The target is a bacterial protein with a glyoxalase/fosfomycin resistance/dioxygenase domain. Its sequence, which may cover only that domain, is: MTSQLNPYLNFAGNTREAMGFYHRVFGGEFALTTFAKFGTTDPAIADQIMHGRLRTPTGHVLMASDLPPGTEIRRGNANTVCLSGDDADELRRWWAQLAEGGVVHVPLERQMWGDEFGQCEDRFGTPWMVNIAQQPA

The site spans several strands and a neighbouring helix. The binder is a nanobody, which starts as: QLQLVESGGGLVQAGGSMRLSCAASGTDEGYIFGWHRQAPGKQRELVAKILERFTHYDDSVKGRFTISRDNTKNTVYLQMNSLKVEDTAVYYCAAELEFDPDYVYWGQGTQVTVSS

In silico complex, binder last:
């Protein structure tokens, strides 16, 4: 068993919808555990997501949960989930799906250092960046 | 497949403490672990569950029992404090897949006997 580093996303009651969206974008194995399934009897949160997990086909794991009702989300500007690599077709497809319905801060375009780079917030407010490495000739 | 082996049971006097261990081997992630118990003539009942940082306890054991997990040993623990005679039962470790919640693995059980 090895230690892992995982993005852990928090939402204000819509983790089910957000994680379903990420599952459609990335594919892979996907599970949601509600508070009710874990034995909570409070009807106000019974159907909220206590823990969601998505394992992509390449083995990366994204996690999420719903914050307690009434909690203010403060995402800030200091953290971004970065998707990077040299599979341009896959990264462009992910970008298109993540950016749809969201806010594009930097359009996915070739930059002066040679790579394609873009930055957006998806429709759930999650910040993403995509960097596509130039393939060597 | 996942295999579960309980240990740590035995005889203890009321008011005492005991720690149960459940060693898990096999596939390595995605399980909700729990402890259940069955007293003579009773149905098996949930005692505690753990998933990541989240825990849940039956009301009868809250404040006295603590479930924990050591991922480096792939072992789940049940620390039982302030034991009462009514805690006497066979304790079973259980593991439920996050990705397939209808499938549960069970251990063989370990006897805990609390004497007055």
């Amino acid at each position: 068993m090895t230690s892992q580093l995982n993005p852990y996303l928090n939402f204000a009651g819509n983790t089910r919808e957000a994680m379903g969206f990420y599952h459609r974008v990335f594919g892979g194995e996907f599970a949601l555990t509600t508070f009710a399934k874990f034995g909570t009897t409070d009807p106000a949160i019974a159907d909220q997501i206590m823990h969601g997990r998505l394992r992509t086909p390449t083995g990366h794991v994204l996690m999420a949960s719903d914050l307690p009702p009434g909690t203010e989300i403060r995402r800030g500007n200091a953290n971004t989930v970065c998707l990077s690599g040299d599979d341009a077709d896959e990264l462009r497809r992910w970008w298109a799906q993540l950016a749809e319905g969201g806010v594009v801060h930097v359009p996915l375009e070739r930059q002066m250092w040679g790579d394609e780079f873009g930055q957006c917030e998806d429709r759930f407010g999650t910040p993403w960046m995509v960097n596509i490495a130039q393939q060597p000739a | 497949q996942l295999q579960l082996v309980e240990s740590g049971g035995g005889l203890v006097q009321a008011g005492g403490s005991m720690r149960l261990s459940c060693a898990a081997s096999g596939t390595d992630e995605g399980y909700i672990f729990g402890w259940h118990r069955q007293a003579p003539g009773k149905q098996r009942e949930l005692v505690a569950k753990i998933l990541e940082r989240f825990t849940h306890y039956d009301d009868s054991v809250k404040g006295r029992f603590t479930i924990s997990r050591d991922n480096t040993k792939n072992t789940v623990y049940l620390q039982m404090n302030s034991l009462k005679v009514e805690d006497t039962a066979v304790y079973y470790c259980a593991a439920e897949l996050e990705f397939d919640p209808d499938y549960v693995y069970w251990g063989q059980g370990t006897q805990v006997t609390v004497s007055s």

All structures and outcomes here are model predictions, and none comes from an experiment. Residues are numbered sequentially along each chain, without an antibody numbering scheme.

At the start, the binder's Ile32 and much of its CDR2 loop gather around target Phe38 on the helix. Binder Glu98 and Phe99, in CDR3, meet the strands around target Arg53. Each candidate is made from the best design so far, called the parent.

## Phe54→Ile

Can isoleucine stand in for the binder's Phe54 in CDR2? The candidate ranks worse. The parent's ring rests against target Phe38 and Met50, and a smaller, branched side chain may fill that space poorly. The new pose is too uncertain to confirm this.

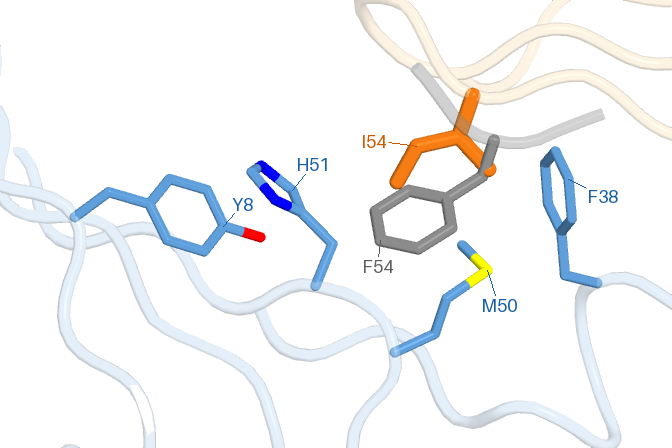
Phe54→Ile, with the old side chain gray, the new one orange, and target Tyr8, Phe38, Met50 and His51 blue. Here and below, any dashes link polar atoms that lie close in one sampled model; the description keeps to bonds found in a majority of the models.

## Asp102→Ser

What follows when Asp102→Ser removes a negative charge from CDR3? Predicted binding is greatly improved, and this becomes the parent. Neither side chain keeps a steady contact with the target. Binder Glu98 now packs against target Arg53, which suggests an indirect effect on the loop, though the contacts hardly explain so large a gain.

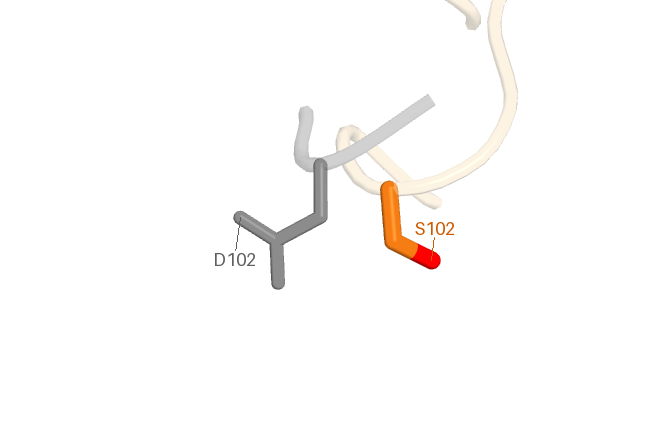
Asp102→Ser, with no target residue near enough to draw.

## Glu29→Pro and Glu52→Asp

How does the binder fare with Glu29→Pro in CDR1 and Glu52→Asp in CDR2? It underperforms badly in silico. In the parent, Glu29 forms a salt bridge with target Arg55, while Glu52 forms one with target Arg53 and lies against target His51. Proline removes a charge and aspartate shortens the reach, so either could be responsible, but no reliable pose emerges.

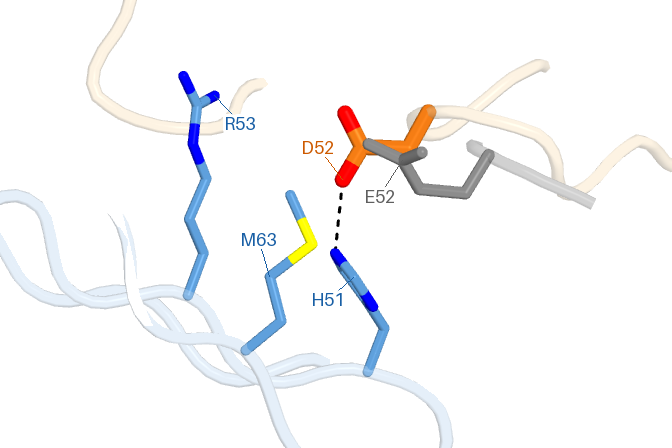
Glu52→Asp beside target His51, Arg53 and Met63.

## His56→Asp

Does an acid suit CDR2 in the replacement His56→Asp? The predicted effect is strongly negative. Histidine lies against target Phe38 and Gly39 and hydrogen-bonds to the Phe38 backbone, whereas aspartate keeps only the Phe38 packing. A carboxylate cannot donate a hydrogen bond, which may be the difficulty. More distant contacts also go, including the hydrogen bond from binder Arg53 to target Tyr8.

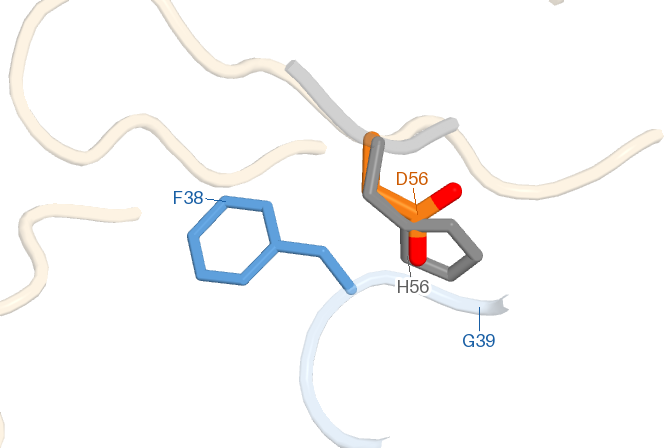
His56→Asp beside target Phe38 and Gly39.

## Glu29→Asp and His56→Asp

What if His56→Asp comes with Glu29→Asp in CDR1? This candidate ranks worse than the parent. Asp56 again lacks the backbone hydrogen bond and the Gly39 contact, but Asp29 pairs with target Arg53 as well as Arg55. That added salt bridge may be why the loss is milder than with His56→Asp alone.

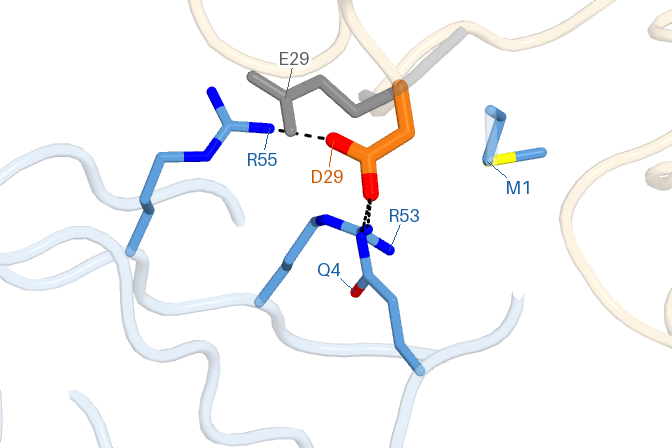
Glu29→Asp with target Met1, Gln4, Arg53 and Arg55.

## Phe99→Gln

What does Phe99→Gln, a ring exchanged for a polar amide, do in CDR3? Predicted binding is reduced. Phenylalanine spreads across target Glu29, Phe30, Ala31, Arg53 and Arg55, while glutamine only grazes Phe30 and Ala31. Binder Glu52 also loses its salt bridge. These strands seem to favor a broad, nonpolar face.

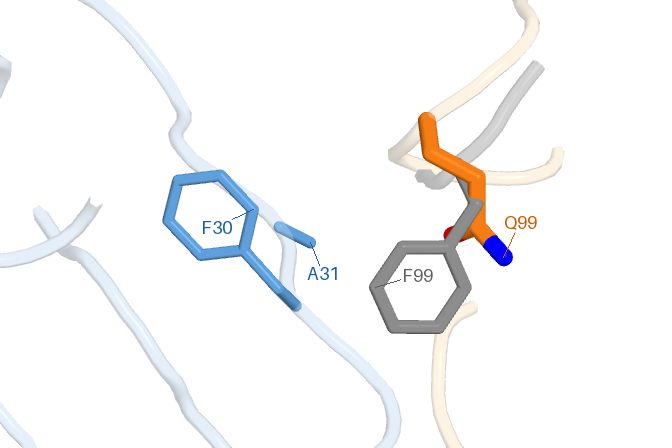
Phe99→Gln near target Phe30 and Ala31, with the old binder laid onto the new pose.

## Tyr103→Lys

Does Tyr103→Lys, further along CDR3, make a difference? It outperforms the parent in silico and is carried forward alongside Ser102. Neither tyrosine nor lysine touches the target consistently, so the contacts leave this gain unexplained.

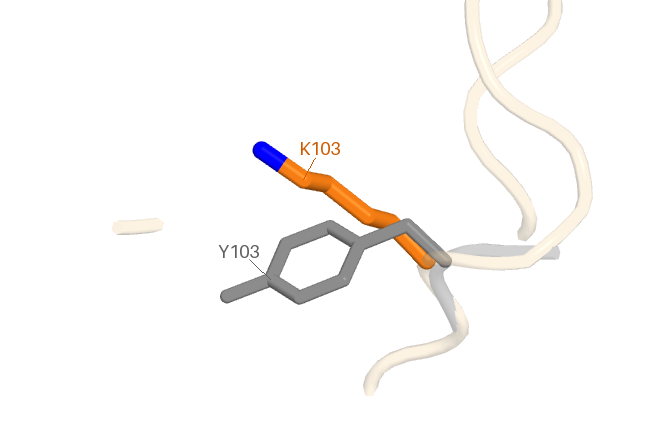
Tyr103→Lys, with no target residue within drawing range.

## Gly30→Trp and Thr55→Leu

What comes of adding bulk through Gly30→Trp in CDR1 and Thr55→Leu in CDR2? The candidate is expected to be a stronger binder, and both replacements join the parent. Glycine only brushes target Arg53, but tryptophan lies against Met1, Arg53, Arg55 and Val61. Its large ring system plausibly suits both the nonpolar side chains and the flat ends of the arginines.

Leu55, like threonine, just skims target Phe38. Elsewhere the contacts shift both ways: binder Glu98 gains packing with target Ala31, for example, while binder Glu29 loses a salt bridge to target Arg53. Tryptophan looks the likelier contributor, but this pair cannot settle the matter.

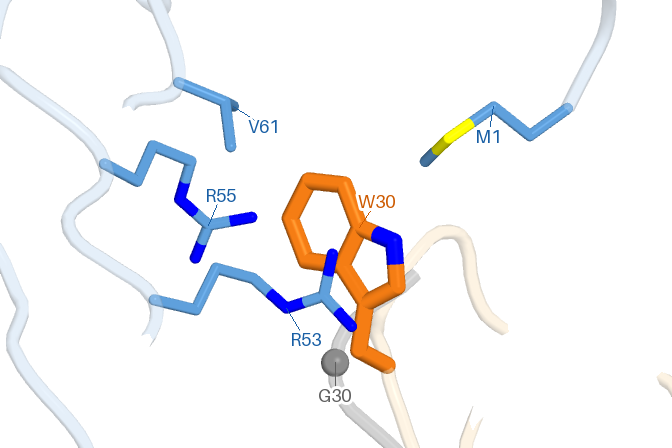
Gly30→Trp with target Met1, Arg53, Arg55 and Val61.

## Trp30→Val

Is a small hydrophobic side chain enough, as in Trp30→Val? The candidate ranks far worse. Valine makes no lasting contact with the patch that tryptophan covers, and binder Glu29 loses its salt bridge to target Arg55. New contacts, such as a hydrogen bond from binder Tyr31 to target Thr33, apparently fail to compensate. Position 30 seems to need reach and surface area.

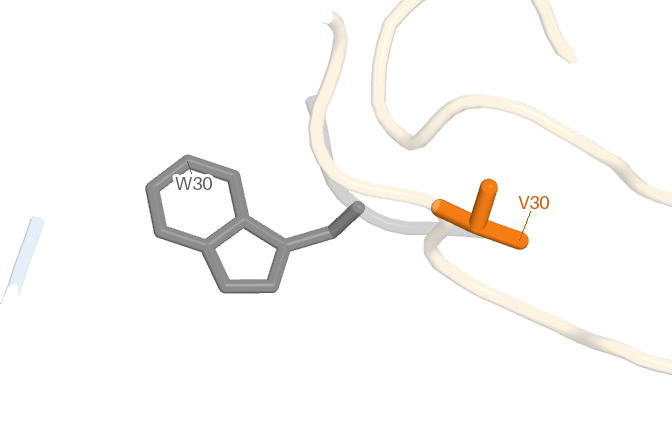
Trp30→Val, with the old binder laid onto the new pose and no target residue close enough to show.

## Glu98→Asn

How does the shorter, neutral side chain of Glu98→Asn serve CDR3? Predicted binding is sharply reduced. Glutamate packs against target Ala31 and Arg53 and pairs with the arginine's charge. Asparagine keeps Ala31 and hydrogen-bonds to target Thr33, but lets go of Arg53. Binder Phe99 also leaves target Arg53 and Arg55, so the salt bridge may help seat the neighbouring ring.

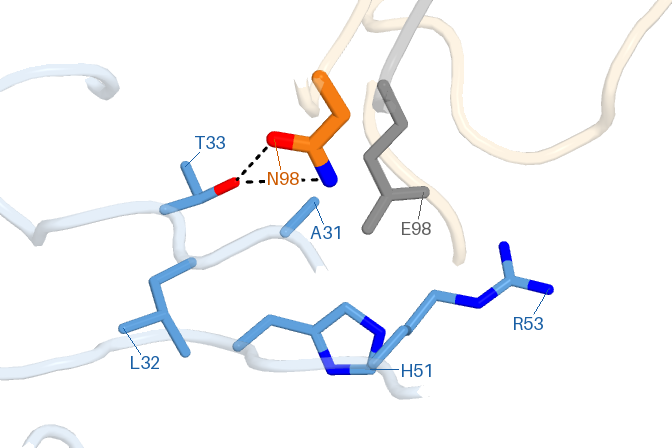
Glu98→Asn among target Ala31, Leu32, Thr33, His51 and Arg53.

## Leu55→Val and Glu96→Lys

What happens when Leu55→Val accompanies a charge reversal in CDR3, Glu96→Lys? The predicted effect is negative. Position 55 still only skims target Phe38, but Lys96 gives up glutamate's salt bridge with target Lys37 and finds no steady partner. Binder Ile32 loses its packing with Phe38, and binder His56 its backbone hydrogen bond. The charge reversal is the more plausible cause, although it is not tested alone.

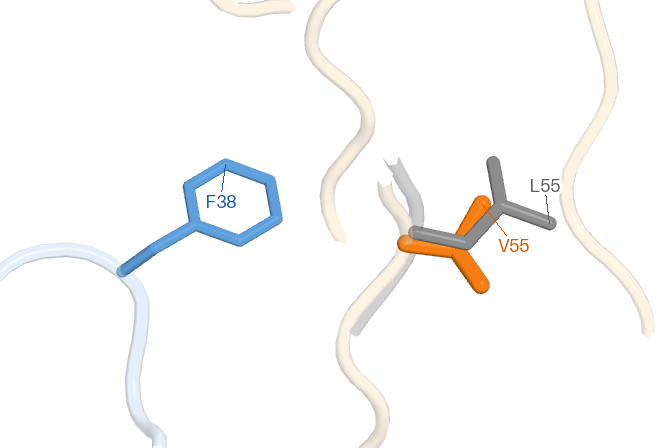
Leu55→Val beside target Phe38.

## Leu55→Lys

Does a positive charge matter in the CDR2 replacement Leu55→Lys? Predicted binding is essentially unchanged, and the parent keeps leucine. Both side chains make only glancing contact with target Phe38. This tolerance supports the reading that Trp30 supplies most of the gain from their earlier pairing.

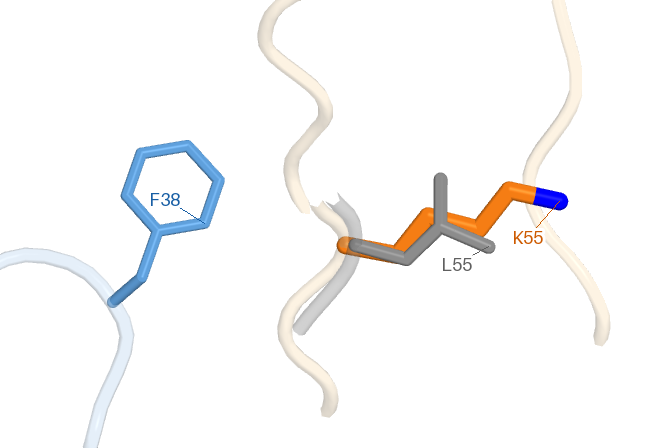
Leu55→Lys beside target Phe38.

## Lys49→Glu and Phe54→Ile

How does CDR2 respond to Lys49→Glu together with Phe54→Ile? The candidate is expected to be a much weaker binder. Glu49 stays against target Phe38 but lacks lysine's hydrogen bond to the backbone of target Lys37. Ile54 reaches target Phe38 and Met50 but, unlike the ring, misses His51. The bond from binder Arg53 to target Tyr8 also disappears, and this pair alone cannot show which loss counts most.

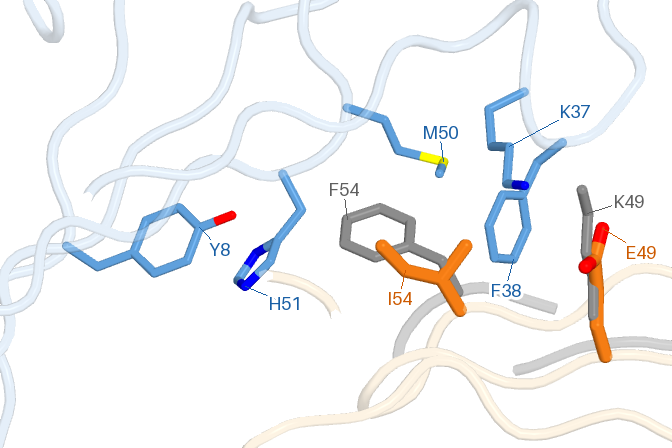
Lys49→Glu and Phe54→Ile with target Tyr8, Lys37, Phe38, Met50 and His51.

## Phe54→Val and His56→Asn

Can CDR2 use smaller side chains, through Phe54→Val and His56→Asn? This pair underperforms in silico. Valine misses target His51, and asparagine keeps the packing with target Phe38 but loses Gly39 and the backbone hydrogen bond. Binder Leu51 gains contact with target Met50, yet binder Arg53 again parts from target Tyr8. Either missing ring could account for the result.

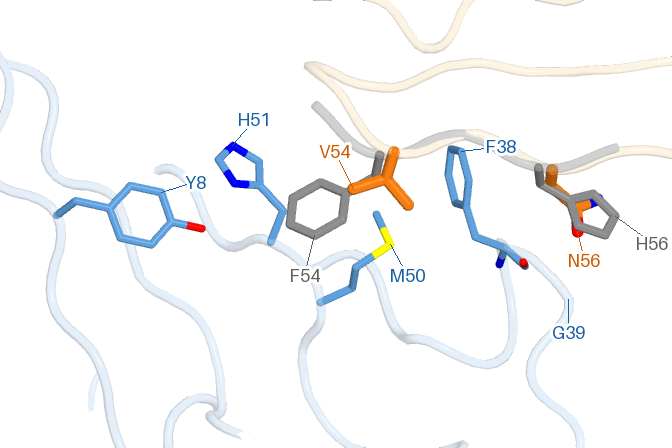
Phe54→Val and His56→Asn with target Tyr8, Phe38, Gly39, Met50 and His51.

## His56→Ile and Phe99→Tyr

What about His56→Ile in CDR2 with Phe99→Tyr in CDR3? The combination ranks far worse. Isoleucine still covers target Phe38 and Gly39, but its side chain cannot hydrogen-bond. Tyrosine adds only a hydroxyl, yet retains just target Ala31 from phenylalanine's broad footprint. Binder Glu29 also ends up near target Glu29, where the like charges may repel. The effects of the two replacements cannot be separated.

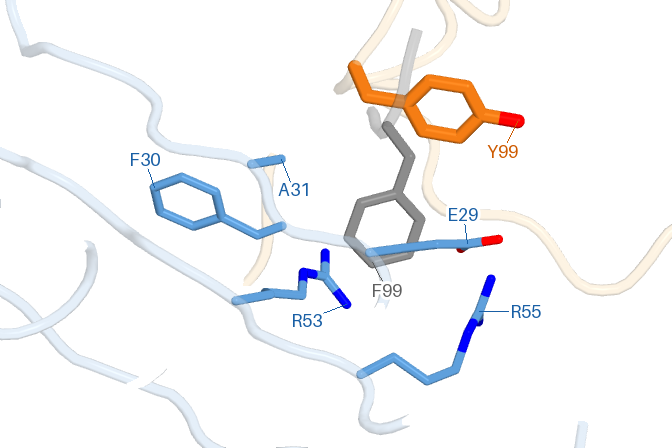
Phe99→Tyr with target Glu29, Phe30, Ala31, Arg53 and Arg55.

## Lys49→Glu

What does Lys49→Glu do by itself? It ranks about level with the parent, which keeps lysine. Packing against target Phe38 survives, and the lost hydrogen bond to the backbone of target Lys37 appears dispensable. The large drop with Lys49→Glu and Phe54→Ile therefore probably comes from isoleucine, or from the two acting together.

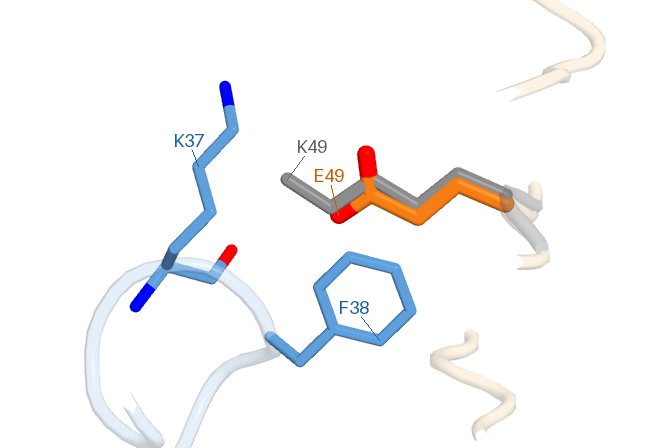
Lys49→Glu beside target Lys37 and Phe38.

## Phe54→Met

Can a long, flexible side chain take the ring's place through Phe54→Met? Predicted binding is reduced. Methionine reaches target Phe38, Met50 and His51 just as phenylalanine does, but binder Arg53 loses its hydrogen bond to target Tyr8. That loss recurs in every reliably posed candidate lacking Phe54, which suggests that the rigid ring helps position its neighbour.

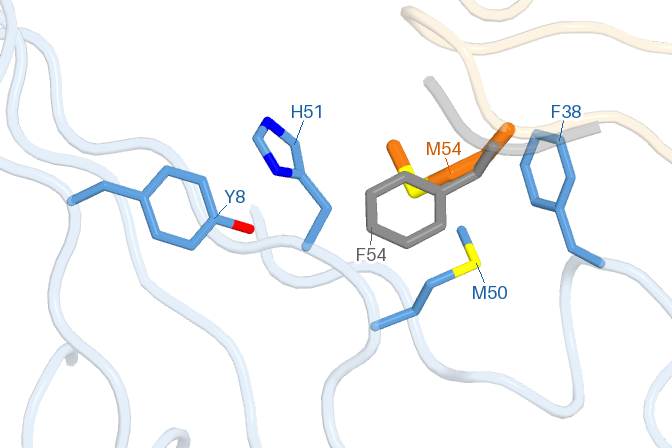
Phe54→Met with target Tyr8, Phe38, Met50 and His51.

## What the target favors

The best design carries Gly30→Trp, Thr55→Leu, Asp102→Ser and Tyr103→Lys. It ranks far better than the start, and its interface is predicted with confidence. Its sequence is: QLQLVESGGGLVQAGGSMRLSCAASGTDEWYIFGWHRQAPGKQRELVAKILERFLHYDDSVKGRFTISRDNTKNTVYLQMNSLKVEDTAVYYCAAELEFDPSKVYWGQGTQVTVSS

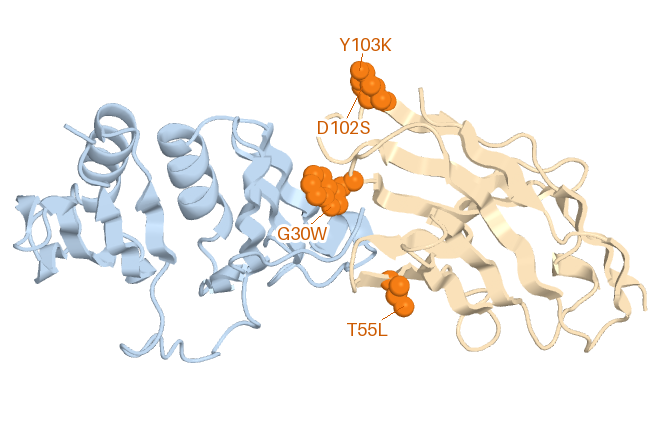
The final complex, with the target pale blue, the binder pale orange, and side chains that differ from the start as orange spheres.

On the strands, the predictions favor large rings and acids around target Arg53 and Arg55. Binder Trp30 and Phe99 supply the broad surfaces, while Glu98 supplies a salt bridge alongside those of Glu29 and Glu52. Around target Phe38, they favor phenylalanine at binder position 54 and a histidine at 56 that both packs and hydrogen-bonds, probably helped by an acid at 96 facing target Lys37. Binder Ser102 and Lys103 are preferred despite making no steady contact, while position 49 tolerates glutamate and 55 tolerates lysine.

In the binder, the predictions argue against a small side chain at 30, a nonaromatic one at 54, aspartate at 56, asparagine at 98 and glutamine at 99. Pro29, Asp52, Asn56, Ile56, Lys96 and Tyr99 also call for caution, although each is seen only alongside another replacement.